Shaping a nanobody against CheW

The target is the chemotaxis protein CheW from Nocardioides: MTPTTHLHASPTPWVPVDVQTQYCTFAVDGLLFGVPITQVQEVLRWQPLTPVPLASEQVRGLLNLRGQIVTAVCLRRCLGRPFPDDGDPPLNVVVRSAGEAVSLLVDEVGDVVDTAGHELLPAPANLPAPVRDLLQGVVALPEAILLVLDVDRTVGVPLENPAGGTP

The starting nanobody, numbered sequentially along its chain, is: QVQLVETGGGLVQAGGSLRLSCATSGFDFELYSFGWYRQAPGKERELVASIRRSGRTNYADSVKGRFTISRDNAKNTISLEMNSLKPDDTAVYYCNIVLSGGIRVGNWGQGTQVTVSS

A model of the two together, with the target as the first chain:
């Protein structure tokens, strides 16, 4: 539950508030997701992965990004969504979580969206739990509902057992 | 940061042809799927053609066989070749990024007017 509220006198903030309303958008199984642009390192096309034996089913493998070893996490698996038989290869949305880079495998990428003037609302109770549990909230846009992904939560569970057995 | 600029519209007689072009900048073109939309006066904007990252195309029934969408990864452009034009094709045409399921995010450009006279 929200902790006790009190007035907080902050130093004079500079324009950075506007950046916190900008989201990198992407689609998984027809659902539109967003992550804050400040958490996104880069977007890459599909590339072959090095398998990780006995990793959780959400981990699809490792990729070498300019000498940095990056774990590729399948967002469809995290969300409990089925794979299409005829889909294009996924794309990599490389995000930063707790100082580490992790690739989220997604179906498609969209534009950067500015949500200024739109409120972040709690995730609706009628969303399936695997989806709802990974969201910070939702933003109602004129033409779509943006599902704002909690990056740290999304990548935290799959990576708990990097050397371990299957979940 | 995504910029798309439509050109190539004009006035043409029924049965004629036009080729629309969409110049893109500010992003890695090859990562995206695109579509051409049109909006006639008093009507909602509709997707008429799309082309995936893989090059796979899809067309609305009203234009199938007459319109051809293509992409040029070297020039970062998307084109719409329109043949056998009909007065019903009169509309402002827009290009944009396309996500599966018809989801669209981002801003629309000014578009390019296509007018087909009878």
């Amino acid at each position: 539950m929200t902790p006790t509220t009190h007035l907080h006198a902050s130093p004079t903030p500079w324009v950075p508030v506007d950046v916190q309303t900008q989201y990198c958008t992407f689609a998984v199984d027809g659902l539109l997701f967003g992550v804050p642009i400040t958490q996104v390192q880069e977007v890459l096309r599909w590339q072959p992965l090095t398998p990780v034996p006995l990793a959780s089913e959400q981990v699809r493998g490792l990729l070498n990004l300019r000498g940095q070893i990056v774990t590729a996490v399948c967002l469809r698996r995290c969300l409990g969504r089925p794979f299409p038989d005829d889909g294009d290869p996924p794309l990599n949305v490389v995000v930063r979580s707790a100082g580490e880079a992790v690739s989220l495998l997604v179906d498609e990428v969209g534009d950067v969206v500015d949500t200024a003037g739109h409120e972040l609302l709690p995730a609706p109770a009628n969303l399936p739990a695997p989806v709802r549990d990974l969201l910070q909230g939702v933003v109602a846009l004129p033409e779509a509902i943006l599902l704002v992904l909690d990056v740290d939560r999304t990548v935290g569970v799959p990576l708990e057992n990097p050397a371990g057995g299957t979940p | 940061q995504v910029q798309l600029v439509e050109t190539g519209g004009g006035l043409v007689q029924a049965g004629g042809s036009l080729r629309l072009s969409c110049a893109t900048s500010g992003f890695d073109f090859e990562l995206y799927s695109f579509g051409w939309y049109r909006q006639a006066p008093g009507k909602e904007r509709e997707l008429v053609a799309s082309i995936r990252r893989s090059g796979r195309t899809n067309y609305a029934d009203s234009v199938k066989g007459r319109f051809t969408i293509s992409r040029d990864n070297a020039k970062n452009t998307i084109s719409l070749e329109m043949n056998s034009l009909k007065p019903d094709d009169t509309a402002v045409y827009y290009c944009n990024i396309v996500l599966s399921g018809g989801i669209r995010v981002g801003n629309w450009g000014q578009g390019t007017q296509v007018t087909v006279s009878s």

All structures here are computer models, and the effects on binding are predicted from them rather than measured.

The first step mutates binder Arg52 in CDR2. If R52L is made, binding is likely to be poorer than in the starting design. The arginine grazes target Asp86 and Asp88, whereas leucine finds no lasting partner, and binder Val2 loses its contact with target Asp111. A positive charge probably suits this acidic loop even without close contact. The starting design remains the template, the best design so far.

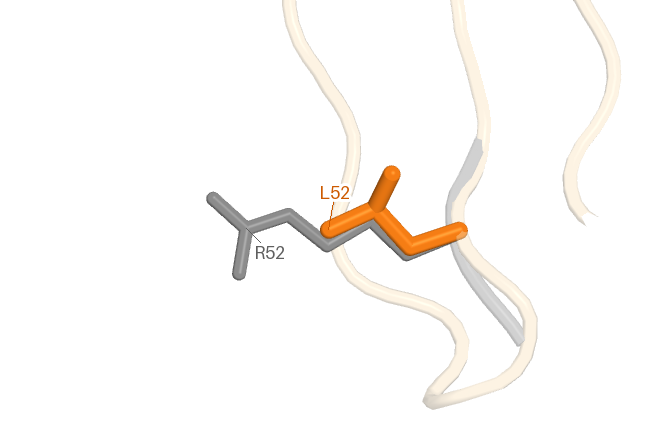
R52L, with the old binder overlaid on the new pose, the old side chain gray and the new one orange; target residues, otherwise blue, are too distant to appear. The close-ups each come from a single predicted structure, whose polar contacts are dashed; only those that persist from model to model count as bonds in the text.

On the matter of R104G, in CDR3, predicted binding improves. Arginine and glycine alike only brush target Glu143, but elsewhere binder Arg56 gains a salt bridge to target Asp86. The benefit may be indirect, with a smaller, more flexible residue letting the binder settle differently. R104G enters the template.

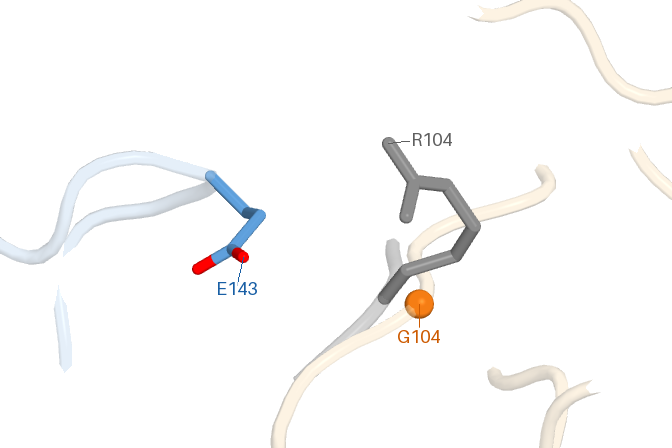
R104G beside target Glu143.

Next door, I103N is predicted to be about equivalent to the template. A faint contact with target Ala144 gives way to a faint one with target Glu143, and binder Trp108 loses its hydrogen bond to that glutamate. Position 103 seems peripheral enough to accept either a hydrophobic or a polar side chain. The template keeps Ile103.

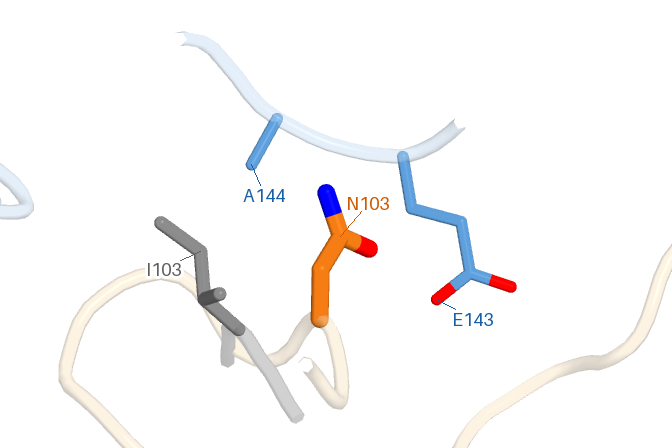
I103N with target Glu143 and Ala144.

R52K versus the template: comparable predicted binding. Where arginine only skims target Asp88, lysine forms a salt bridge with target Glu108. An exposed salt bridge often gains little over the contacts with water that it replaces, which may apply here. Together with the leucine result, this suggests that charge matters more than exact shape at binder position 52. Arg52 stays.

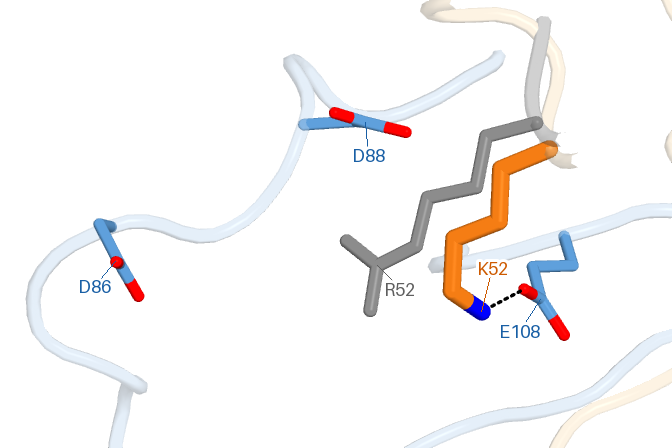
R52K among target Asp86, Asp88 and Glu108.

If Y32S is made in CDR1, binding is likely to be poorer. The tyrosine ring lies against target Val109 and Gly110, while serine scarcely reaches the valine. Glycine leaves a strand's backbone exposed, and a broad ring is probably a better cover for it. Binder Asp28 also loses its salt bridge to target Arg45. A new backbone hydrogen bond from binder Val2 to target Asp111 and contact between binder Trp108 and target Glu143 apparently do not compensate, and Tyr32 is retained.

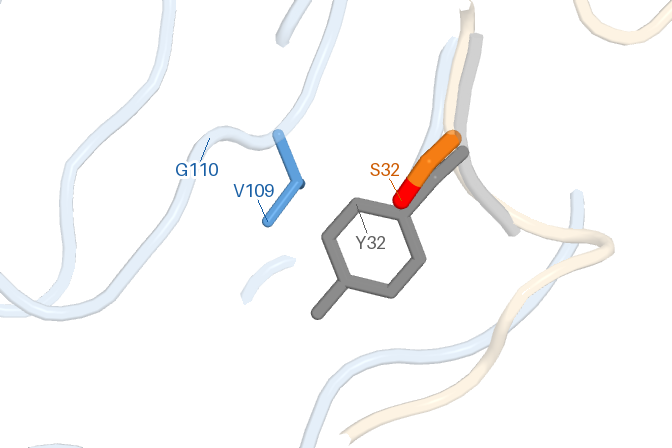
Y32S at target Val109 and Gly110.

With L31Y, also in CDR1, predicted binding suffers greatly. Binder Leu31 rests against target Val43 and Arg45, but the tyrosine variant cannot be placed reliably on the target, so its contacts are unknown. One plausible reading is that a large, rigid ring does not fit a space suited to an aliphatic side chain. The template is unchanged.

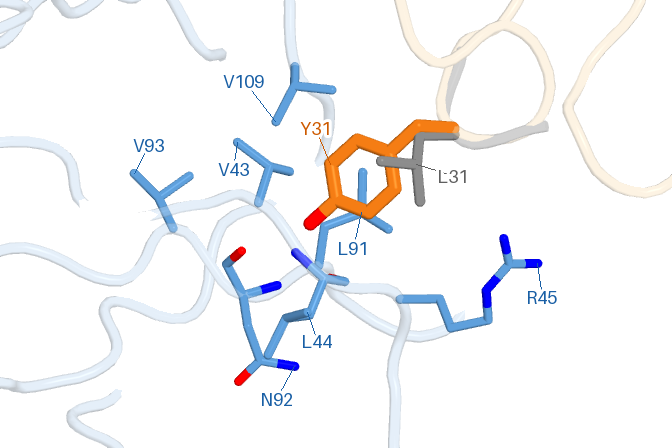
L31Y overlaid on the earlier design's pose, with target residues including Val43, Arg45, Leu91 and Val109.

Taking the template as reference, N107L in CDR3 is predicted to bind far worse. Both side chains make only glancing contact with target Asp111. Elsewhere, binder Val2 parts from that aspartate, and binder Trp108 loses its hydrogen bond to target Glu143. A polar amide may be a better neighbor for a carboxylate than leucine is, but the local contacts do not explain so large a drop. Asn107 stays.

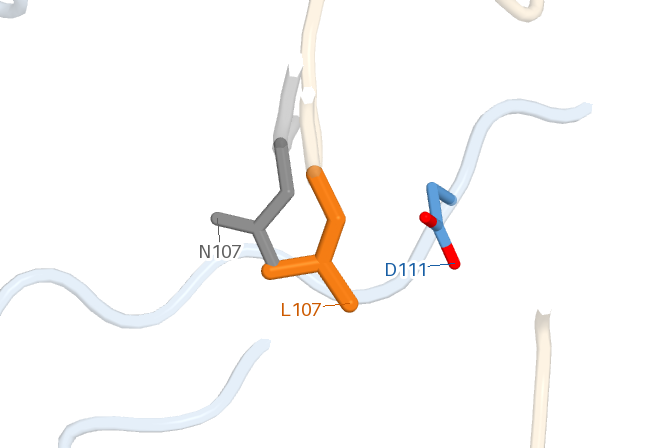
N107L near target Asp111.

L99I in CDR3 versus the template: stronger predicted binding. Leucine contacts target Ala27, Glu108, Val109 and Gly110. Isoleucine gives up the glycine, keeps the others and adds target Phe26 and Leu32. The two side chains are isomers, so the likely advantage is shape: branching closer to the backbone seems to fit this largely hydrophobic patch better. Binder Ser100 also comes to rest against target Gly30, although the hydrogen bond from binder Trp108 to target Glu143 is lost. L99I joins R104G in the template.

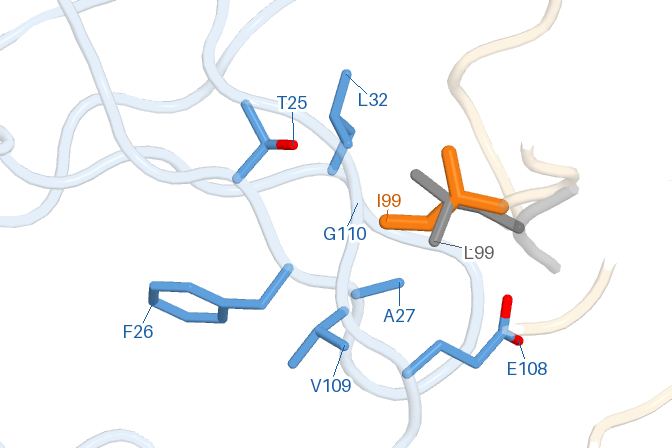
L99I with target residues including Phe26, Ala27, Leu32, Glu108 and Val109.

If G101F is made, further along CDR3, binding is expected to be poorer. The glycine lightly touches target Gly30, Leu32 and Ala144. Phenylalanine presses more firmly on Gly30 but leaves the others, and binder Asp28 and Glu30 both lose their salt bridges to target Arg45. Added bulk in one loop may thus disturb the seating of another. The mutation is dropped.

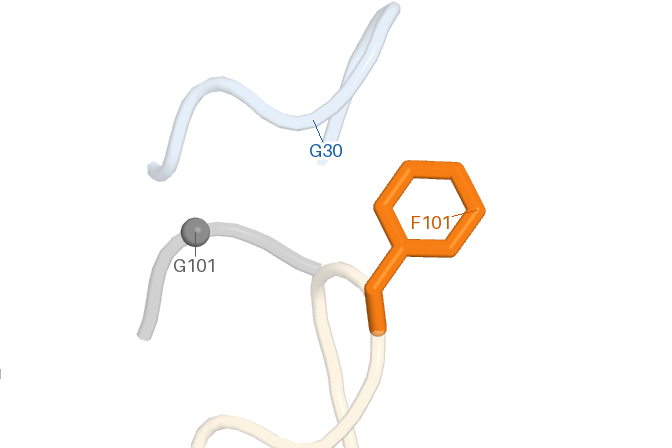
G101F near target Gly30, with the old binder overlaid on the new pose.

As for G101L at the same position, predicted binding suffers. Of glycine's light contacts, leucine retains only the one with target Gly30. No salt bridges are lost this time, which suggests that the position itself favors glycine's small size or backbone freedom. The template keeps Gly101.

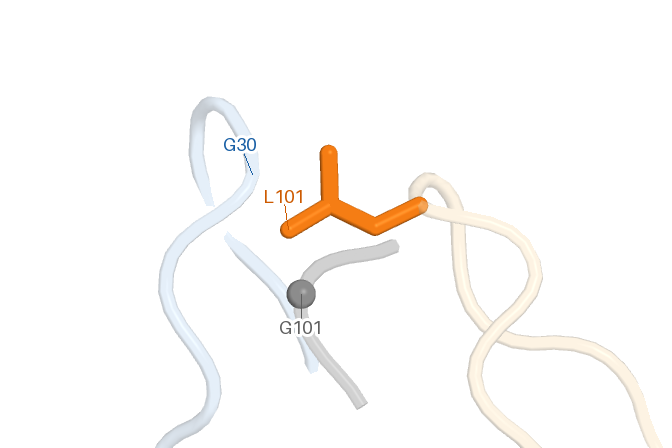
G101L and target Gly30, with the old binder superimposed on the new pose.

Set against the template, S54D in CDR2 is predicted to bind worse. Serine makes only slight contact with target Asp88, while the new aspartate lies right against it. The contact is closer, but it brings negative charges together, and repulsion is the likely cost. Ser54 remains.

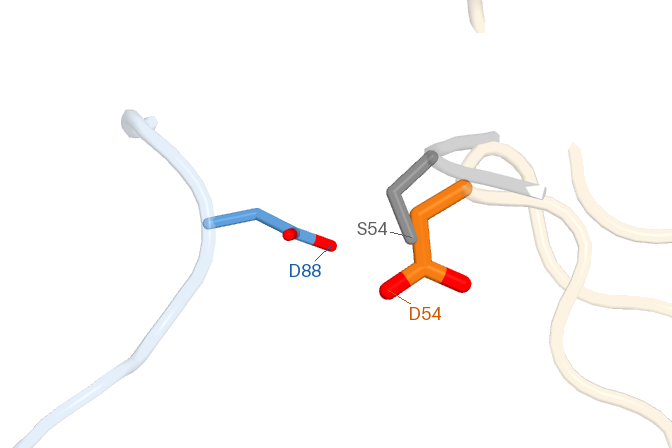
S54D beside target Asp88.

I99H versus the template: much weaker predicted binding. Histidine keeps contact with target Glu108 but loses target Phe26, Ala27, Leu32 and Val109, and the binder shifts. In the new pose, binder Glu30 leans on target Arg45 and binder Arg52 hydrogen-bonds to the backbone of target Asp86. Binder Val105 moves from target Val113 to Asp111, which binder Val2 leaves. A flat, polar ring appears to be a poor substitute for isoleucine on the hydrophobic patch, and the mutation is not kept.

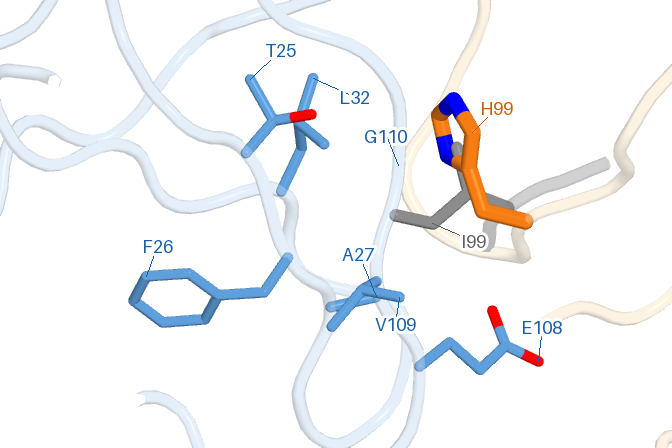
I99H with target residues including Phe26, Ala27, Leu32, Glu108 and Val109.

If L31I is made in CDR1, binding is likely to be better. Isoleucine preserves leucine's contacts with target Val43 and Arg45 and extends them to target Leu91 and Val109. Binder Glu30 also settles against target Arg45, and binder Asn107 gains a hydrogen bond to the backbone of target Val112. Considered alongside the tyrosine variant, this suggests that the site rewards a better arrangement of the same volume over extra bulk. L31I is added to the template.

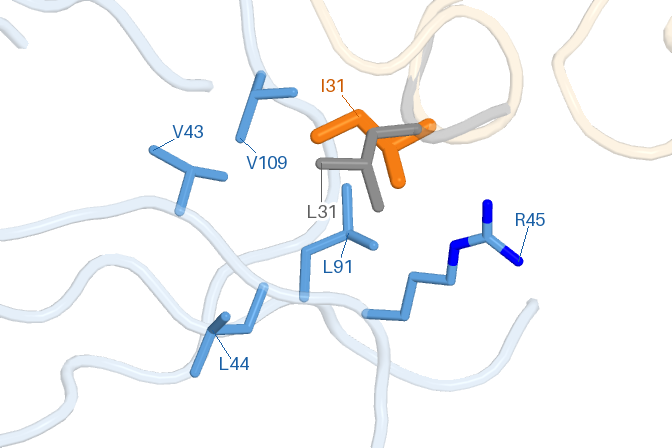
L31I among target Val43, Leu44, Arg45, Leu91 and Val109.

On the matter of I99R, predicted binding suffers badly. Arginine abandons the patch around target Phe26, Ala27 and Leu32 for a salt bridge with target Asp111, and the pose changes. Binder Ser100 picks up a hydrogen bond to target Thr25 and contacts with that residue and target Leu32. However, binder Ile31 loses target Val109, and binder Tyr32 loses both target Val109 and Gly110. The new charge pair seems unable to replace so much nonpolar contact. Ile99 stays.

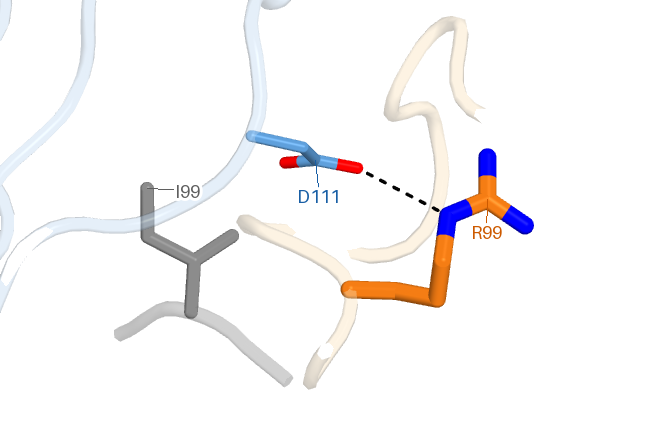
I99R and target Asp111, with the old binder overlaid on the new pose.

Relative to the template, G101I is predicted to bind far worse. Glycine's light contacts with target Gly30, Leu32 and Ala144 disappear, and isoleucine makes no stable ones. Binder Ser100 loses a hydrogen bond to target Glu108, and binder Asn107 loses those to target Asp111 and the Val112 backbone. Like phenylalanine and leucine, isoleucine may be too bulky here, and its branch near the backbone could further restrict the loop. Gly101 is retained.

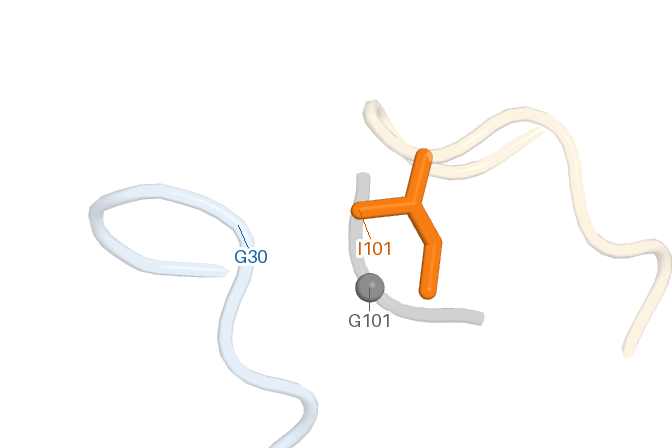
G101I near target Gly30, with the old binder superimposed on the new pose.

Y32F versus the template: weaker predicted binding. Phenylalanine covers target Val109 and Gly110 just as tyrosine does, so the contacts do not account for the difference. The missing hydroxyl might help through water or by orienting the ring, but that is conjecture. The template keeps Tyr32.

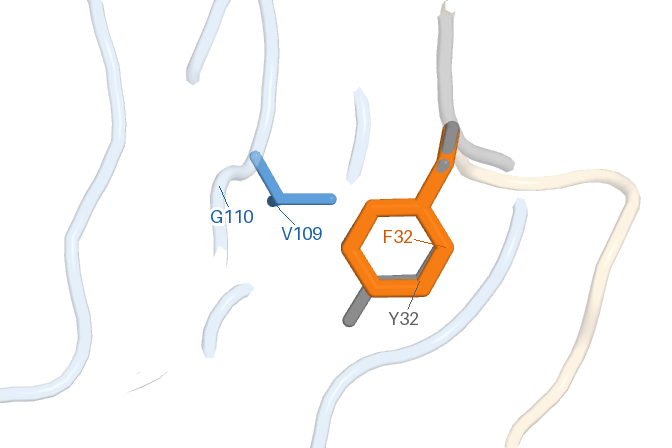
Y32F at target Val109 and Gly110.

The best design overall carries L31I, L99I and R104G. It is predicted to bind far better than the starting nanobody, and its interface is modelled with confidence.

Its sequence is: QVQLVETGGGLVQAGGSLRLSCATSGFDFEIYSFGWYRQAPGKERELVASIRRSGRTNYADSVKGRFTISRDNAKNTISLEMNSLKPDDTAVYYCNIVISGGIGVGNWGQGTQVTVSS

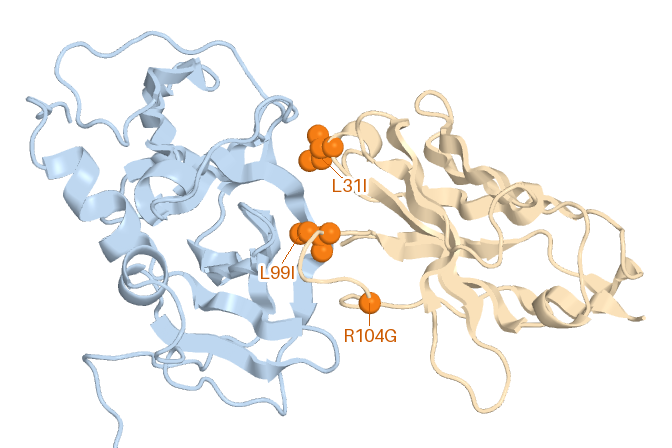
The whole final complex, with the target pale blue, the binder pale orange and the changes L31I, L99I and R104G marked by orange spheres.

For this target, the predictions favor compact hydrophobic side chains fitted to its strands. Isoleucine is the best residue tried at binder position 31, against target Val43, Arg45, Leu91 and Val109, and at binder position 99, against target Phe26, Ala27, Leu32, Glu108 and Val109. Binder position 32 favors tyrosine, hydroxyl included, over target Val109 and Gly110.

Polar contacts complete the modelled interface. Binder Asn107 hydrogen-bonds to target Asp111 and the Val112 backbone. Binder Asp28 and Glu30 pair with target Arg45, binder Arg53 bonds to the backbone of target Pro89 and Asp107, and binder Ser100 bonds to target Glu108, though of these positions only 107 is tested by mutation. At the binder's margins, the predictions favor glycine at 101 and 104 and a positive charge at 52, while 103 accepts isoleucine or asparagine.

They disfavor tyrosine at binder position 31, histidine or arginine at 99, bulky residues at 101, leucine at 52 or 107, and a negative charge at 54 beside target Asp88.